# Tuning a helical minibinder against the RGS domain of RGS22

The binder in this post covers a surface formed mainly by two helical stretches, one near each end of the target's sequence, and the loops that follow them. Leucines and phenylalanines make up a hydrophobic patch, bordered by polar and charged side chains. The target is the RGS domain of mouse Regulator of G-protein signaling 22, and the binder is a three-helix protein of 87 residues.

Target sequence: AFRKALLNPVIARQFQRFVALKGDLLENGVLFWQEVQKFKDLCHSHCDESIIHKKITTIINCFINSYIPPALQIDIPVEQAQKILEHRKELGPYVFREAQMTIFGVLFKFWPQFCEFRKNLTDEK

Starting binder sequence: PSEAERRRGARRRVRRALRRAAPAAVRYLAAADDDSDDDINDIQTVILIFMIILHDGAAFITPAEQREARRELRAAQRLLRRLRRAR

Here is the predicted structure of the unmutated complex.
């Protein structure tokens, strides 16, 4: 259910707004997770290697190095960031796997409360 | 991070969320006859933001802001219920 929610543009945007209140980097994590999913889709679509390489570079610069606009830092262990940089020229779908799993686990901690708030949208308390 | 740093971060996030939510709430209260699917989703988002501000963020807003947020939340909830019934 949570994976499907992150793939739904409406629910994911609501979740992103919700977690933005819970921590400074959490909303960036939602964006990162979604961009990695798009990257994996590109890898499986047999598109040109230059397009795949450009997507890897964009994700790294936006979320890992965080020096191109929009500069969207994510909270992952430095070891994971270093492995991504070391393997950035490998054009397979799994270069971001460990970081994506870390971010997914962190975000999932907030899913139960988000679901509770969504169930009570019309509650007049 | 120190307790003071965590509190300053939480305050910053709550104040930002309030700024993001308030203009949307005014639009929906003023444009009550807009009932597209996008409007319902936007109203749900506004409701969610005010719910968490009031649940976890009350310490970082003034009593006047808290009262206004409660009024906005109730109005948005009534609008959402009306729009759902019309479907």
């Amino acid at each position: 259910a949570f994976r499907k929610a992150l793939l739904n543009p409406v629910i994911a945007r609501q979740f992103q707004r919700f977690v933005a209140l819970k921590g400074d980097l959490l909303e960036n994590g939602v964006l990162f997770w979604q961009e990695v999913q798009k990257f994996k889709d590109l890898c499986h679509s047999h598109c040109d290697e230059s397009i795949i390489h450009k997507k890897i570079t964009t994700i790294i610069n936006c979320f890992i190095n965080s020096y191109i606009p929009p500069a969207l830092q994510i909270d992952i262990p430095v070891e994971q960031a270093q492995k991504i940089l070391e393997h950035r020229k490998e054009l397979g779908p799994y270069v971001f796997r460990e970081a994506q799993m870390t971010i997914f686990g962190v975000l999932f901690k907030f899913w139960p409360q988000f679901c509770e708030f969504r169930k009570n949208l019309t509650d007049e308390k | 991070p120190s307790e003071a740093e965590r509190r300053r971060g939480a305050r910053r996030r709550v104040r930002r969320a309030l700024r993001r939510a308030a203009p949307a709430a005014v639009r929906y209260l003023a444009a009550a006859d807009d009932d597209s699917d996008d409007d319902i989703n936007d109203i749900q988002t506004v409701i969610l933001i005010f719910m968490i501000i009031l649940h976890d963020g009350a310490a970082f807003i003034t009593p006047a802001e808290q009262r206004e947020a409660r009024r906005e939340l109730r109005a948005a909830q009534r609008l959402l219920r009306r729009l759902r019934r019309a479907r």

All structures and outcomes here are computed predictions rather than experimental measurements. Each step makes one change to the current lead, the best design up to that point, and is judged against it.

## Step 1: L80V

The binder's L80, on helix 3, rests against T122 in a target loop. Relative to the starting design, L80V weakens the predicted association with the target.

The variant cannot be placed reliably, so its contacts are unknown. Valine is shorter than leucine and less at home in a helix, and either could matter. L80 stays.

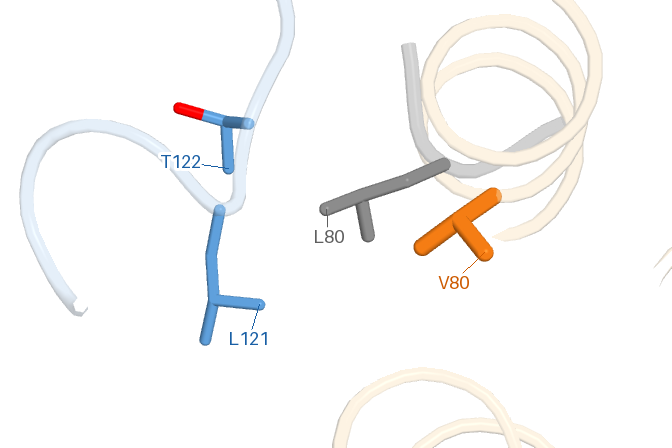
L80V beside target L121 and T122, with the old side chain in gray, the new one in orange and target residues in blue. Each close-up shows one of several predicted models, with close polar atoms joined by dashes; the discussion ignores those that don't recur across predictions.

## Step 2: R13Y

R13, on binder helix 1, hydrogen-bonds to the backbone of target L21, lies against L21 and G23, and forms a salt bridge with D24. Predicted binding under R13Y is severely impaired.

No dependable bound structure emerges. Tyrosine lacks the positive charge that complements the target's D24, a likely part of the problem. The lead keeps R13.

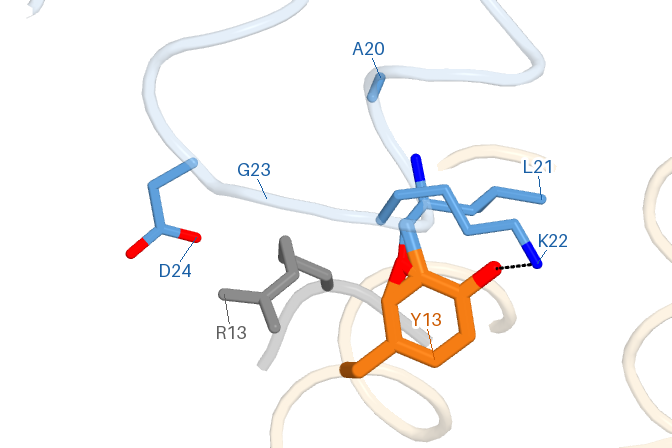
R13Y with the target stretch from A20 to D24.

## Step 3: N41T

On binder helix 2, N41 touches target V10, while its backbone hydrogen-bonds to target Q14. The computed outcome for N41T, compared with the current lead, is a loss.

The binding geometry is too uncertain to show why. Threonine branches close to the backbone and might disturb the local fit. The change is dropped.

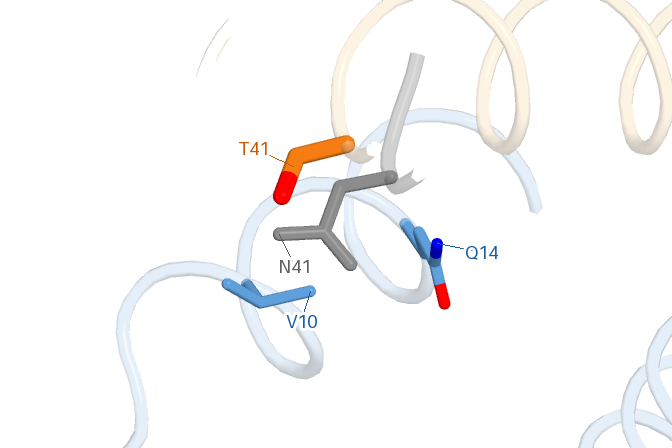
N41T near target V10 and Q14.

## Step 4: Q77A

Q77, on binder helix 3, hydrogen-bonds to the target backbone at L121 and D123 and leans on T122. Per the model, Q77A probably lowers affinity by a wide margin.

There is no trustworthy pose to inspect, but alanine's methyl group cannot form hydrogen bonds, so the hold on this loop plausibly loosens. Q77 is retained.

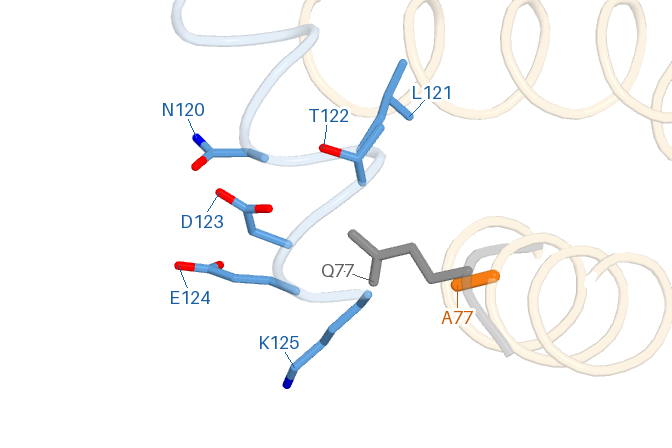
Q77A alongside target residues N120 to K125.

## Step 5: L48I

The binder's L48 projects from helix 2 toward target Q14, F117, R118 and L121. L48I is expected to strengthen the complex.

Isoleucine keeps the target's F117 and L121 and reaches F18, while the Q14 and R118 contacts fall away in this structure. The side chain is the same size but branches earlier, which appears to suit the hydrophobic patch better. L48I joins the lead.

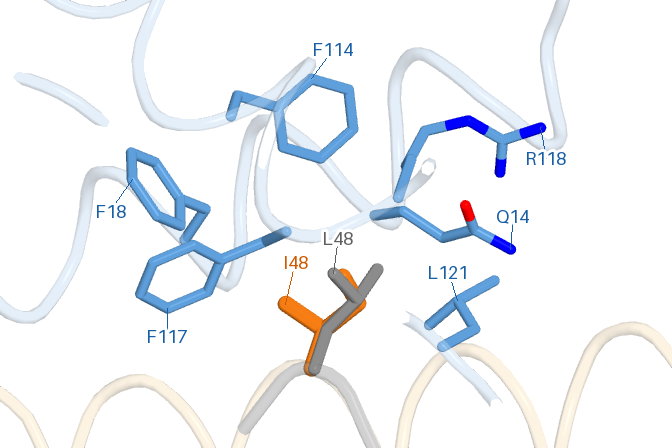
L48I among target Q14, F18, F114, F117, R118 and L121.

## Step 6: Q44F

Q44, a turn earlier on binder helix 2, hydrogen-bonds to target Q14 and touches L121. With Q44F in place, modelled binding is far weaker than for the current lead.

The variant's position on the target is unresolved. A phenyl ring cannot replace glutamine's hydrogen bond, and its bulk may also be hard to accommodate. Q44 stays.

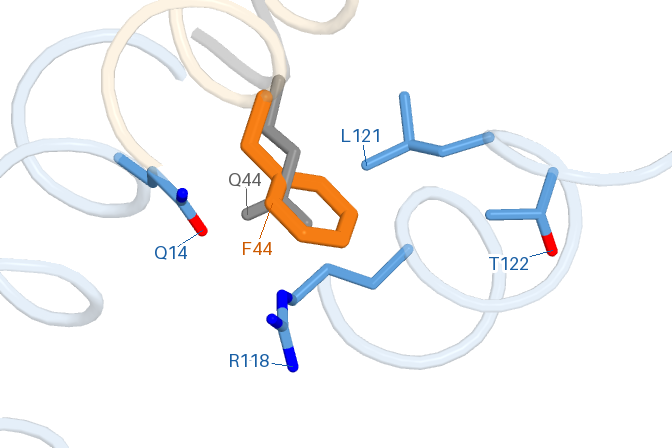
Q44F with target Q14, R118, L121 and T122.

## Step 7: I52A

I52, on binder helix 2, contacts target F18, L21, K22 and F117. Relative to the current lead, I52A strengthens the predicted association.

Alanine touches only F18 and F117, but contacts appear elsewhere along the helix: binder T45 meets target R17, binder I48 reaches target F114, and binder D56 hydrogen-bonds to target Q113. Meanwhile, binder R20 loses its contact with target R17 and its salt bridge with E27. A smaller side chain may let helix 2 settle more snugly. I52A is carried forward with L48I.

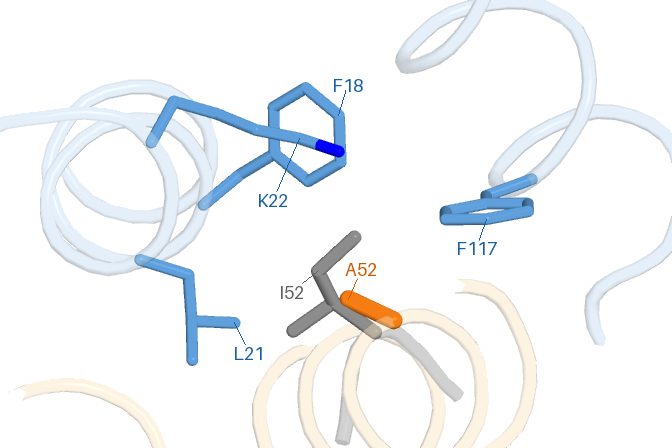
I52A facing target F18, L21, K22 and F117.

## Step 8: A32G

A32 lies in a binder loop and has no lasting contact with the target. Predicted binding under A32G is preserved.

Glycine makes no steady contact either, and the loop presumably tolerates the extra flexibility. With nothing gained, the lead keeps A32.

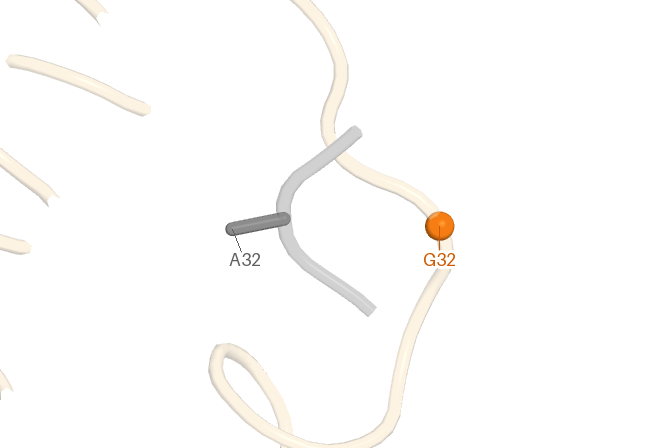
A32G, with the old binder laid onto the new pose and no target residue close enough to draw.

## Step 9: Q44Y

The binder's Q44 is still hydrogen-bonded to target Q14 and in contact with L121. The computed outcome for Q44Y, set against the current lead, is a loss.

Tyrosine keeps the L121 contact but gives up the bond to Q14. Binder T45 also leaves target R17, although binder R20 regains its salt bridge with target E27. Together with Q44F, this suggests that a slim hydrogen-bonding side chain fits here better than an aromatic ring. Q44Y is set aside.

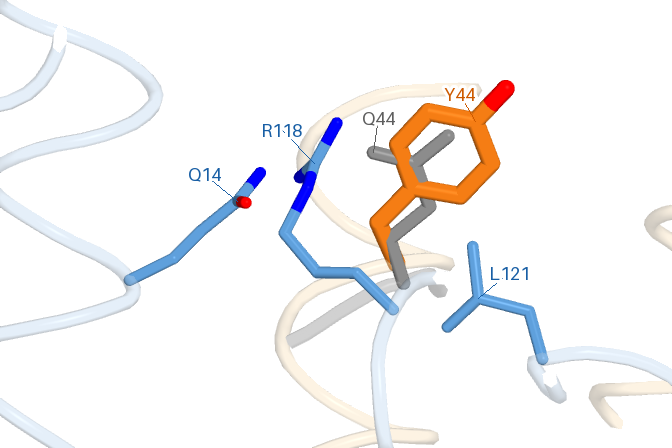
Q44Y next to target Q14, R118 and L121.

## Step 10: A76L

A76 sits on binder helix 3 without consistently touching the target. Per the model, A76L probably boosts affinity.

Leucine makes no steady target contact of its own. However, binder Q77 gains a hydrogen bond to the backbone of target N120, binder R78 meets target E124, and binder R20 returns to target R17. The effect seems indirect, perhaps through steadier packing of helix 3 within the binder. A76L joins L48I and I52A in the lead.

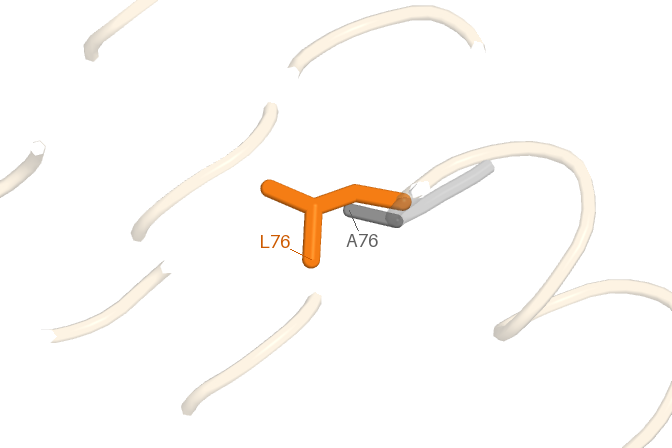
A76L, with no target residue near enough to show.

## Step 11: R13I

The binder's R13 lies over target L21 and G23, bonding to the L21 backbone and pairing with D24. R13I is expected to weaken the complex greatly.

Isoleucine only grazes L21. The binder's R20, I48 and D56 also lose contacts with target R17, Q14 and Q113, respectively, though binder M51 picks up target L121. As with tyrosine, losing arginine's charge and reach is the likely cause. R13 stays.

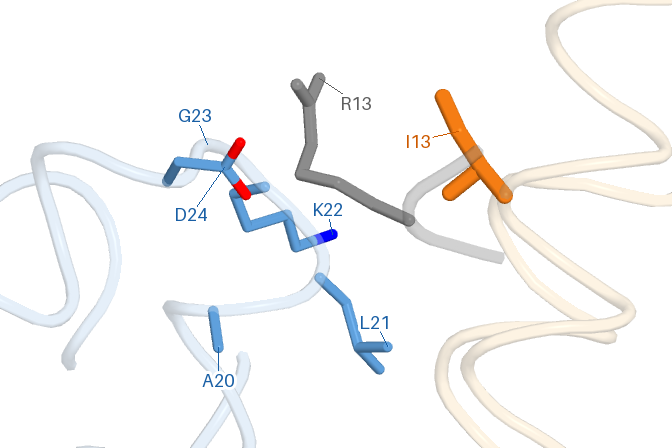
R13I beside target L21, G23 and D24.

## Step 12: A59E

A59, on binder helix 2, has no stable partner on the target. With A59E in place, predicted binding is about the same as for the current lead.

Glutamate finds no partner either, which may be why the added charge matters so little. The change is not kept.

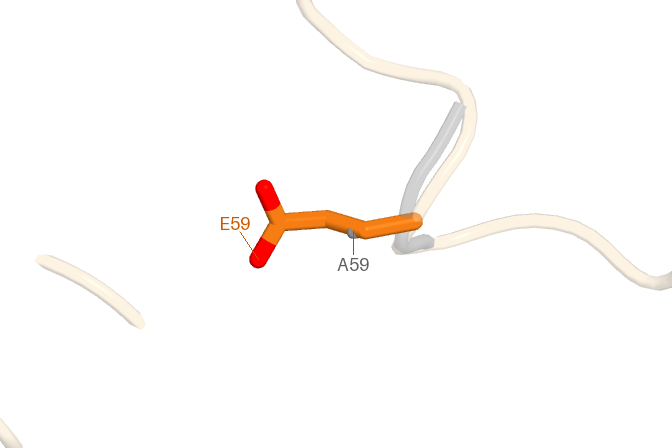
A59E, with no target residue within drawing range.

## Step 13: E72Q

E72, on binder helix 3, makes no sustained target contact. Relative to the current lead, E72Q leaves the modelled association essentially unaltered.

Glutamine also stays out of the interface, suggesting that this negative charge contributes little to recognition. The lead retains E72.

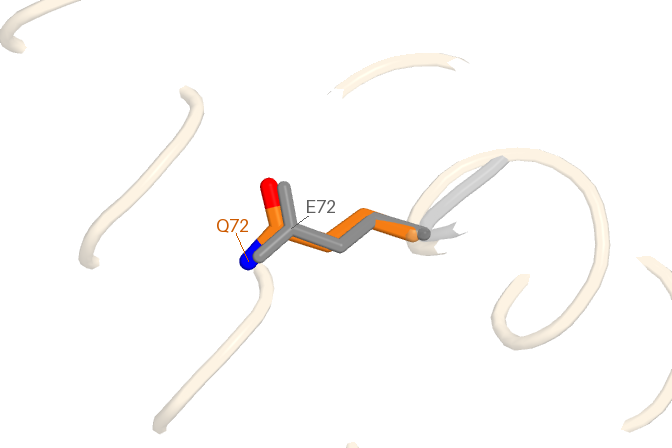
E72Q, with no target residue close enough to appear.

## Step 14: I47L

I47, on binder helix 2, sits against target L121. Predicted binding under I47L is sharply impaired.

Leucine still touches L121, and binder M51 now does too. The losses appear on helix 1, where binder R12 gives up its salt bridge with target D24, and binder R13 loses both its hydrogen bond and its packing with target L21. Local contacts do not explain the result, though altered branching might shift how the binder's helices sit together. I47 stays.

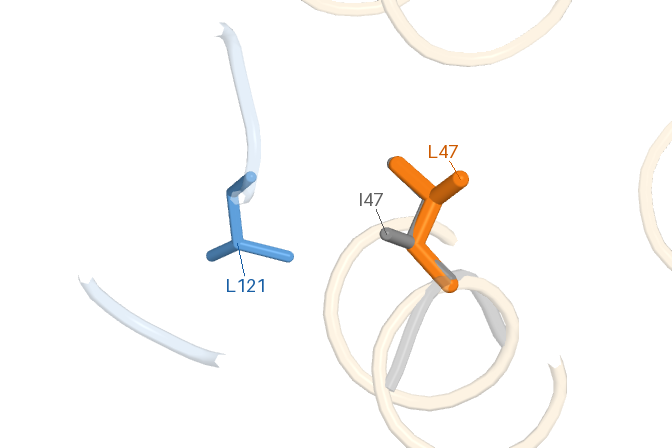
I47L against target L121.

## Step 15: R13M

In the current lead, binder R13 engages target L21, G23 and D24 through packing, a backbone hydrogen bond and a salt bridge. The computed outcome for R13M is a large loss.

Methionine lies against L21 but makes neither polar interaction. Binder R12 also loses target D24, and binder R20 and I49 lose target R17, while binder M51 gains target L121. Aromatic, branched and flexible replacements all fare badly, which points to arginine's charged, hydrogen-bonding tip as the important feature. R13M is dropped.

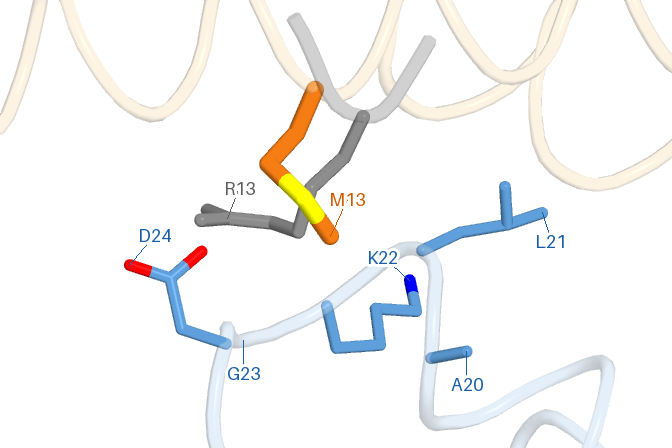
R13M with target residues A20 through D24.

## Step 16: Q77R

The binder's Q77 now hydrogen-bonds to the target backbone at N120, L121 and D123, and touches L121, T122 and E124. Per the model, Q77R probably does not alter affinity.

Arginine makes the same backbone bonds and touches D123 in place of E124. Binder R78 loses target E124 and binder L80 loses target L121, while binder R13 gains target K22. Read alongside Q77A, this suggests that the position needs a long hydrogen-bond donor, charged or neutral. The lead keeps Q77.

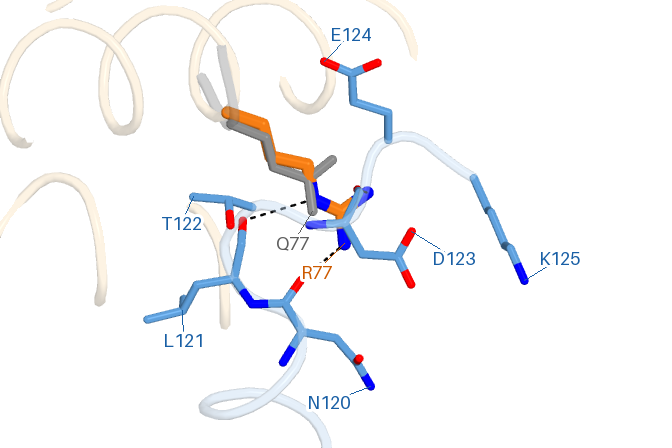
Q77R along the target segment from N120 to K125.

## Step 17: A58P

A58, on binder helix 2, has no persistent contact with the target. A58P is expected to leave the strength of the complex about unchanged.

Proline makes no steady contact either, and binder D56 loses its hydrogen bond to target Q113. Proline often disrupts helices, but it may be tolerated here because it lies beyond this helix's contact residues. The change is not carried forward.

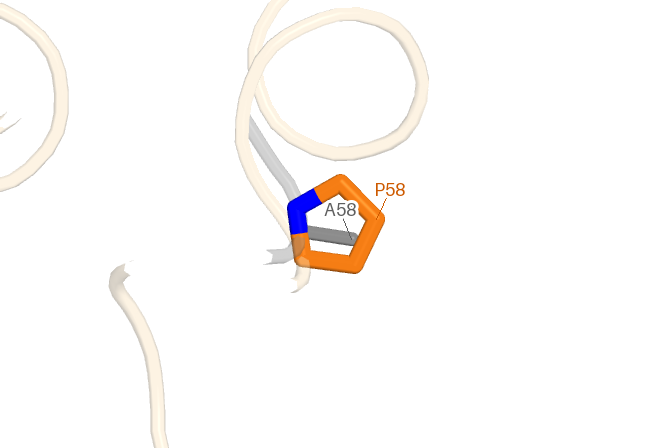
A58P, with no target residue near enough to be drawn.

## What this target wants from a binder

The best design of the series is L48I+I52A+A76L, which is predicted to bind far better than the start and has a confidently modelled interface.

Its sequence: PSEAERRRGARRRVRRALRRAAPAAVRYLAAADDDSDDDINDIQTVIIIFMAILHDGAAFITPAEQREARRELRALQRLLRRLRRAR

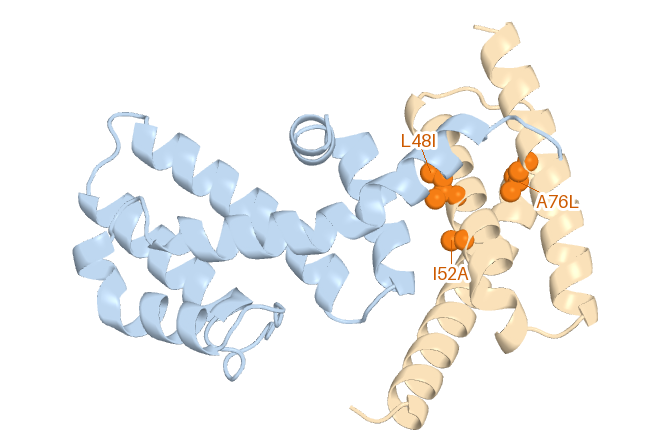
The whole complex, with the target in pale blue, the binder in pale orange and the side chains that differ from the start as orange spheres.

At the center, the predictions favor a closely fitted hydrophobic face on binder helix 2. That means isoleucine at 47 against target L121, isoleucine at 48 against target F18, F114 and F117, and a small alanine at 52. Shape matters even at equal size, since isoleucine outranks leucine at both 47 and 48.

Around that patch, they favor specific polar partners. Binder position 13 calls for arginine to engage target D24 and the L21 backbone, position 44 for glutamine to bond with target Q14, and position 77 for glutamine or arginine to reach the target backbone at N120, L121 and D123. The binder also does better with asparagine than threonine at 41, leucine than valine at 80, and leucine than alanine at 76, where the benefit appears indirect.

The changes tried at binder positions 32, 58, 59 and 72 make little predicted difference. The things to avoid are an uncharged replacement at 13, an aromatic ring at 44, leucine at 47, extra bulk at 52, and a side chain at 77 that cannot hydrogen-bond to the target's loop.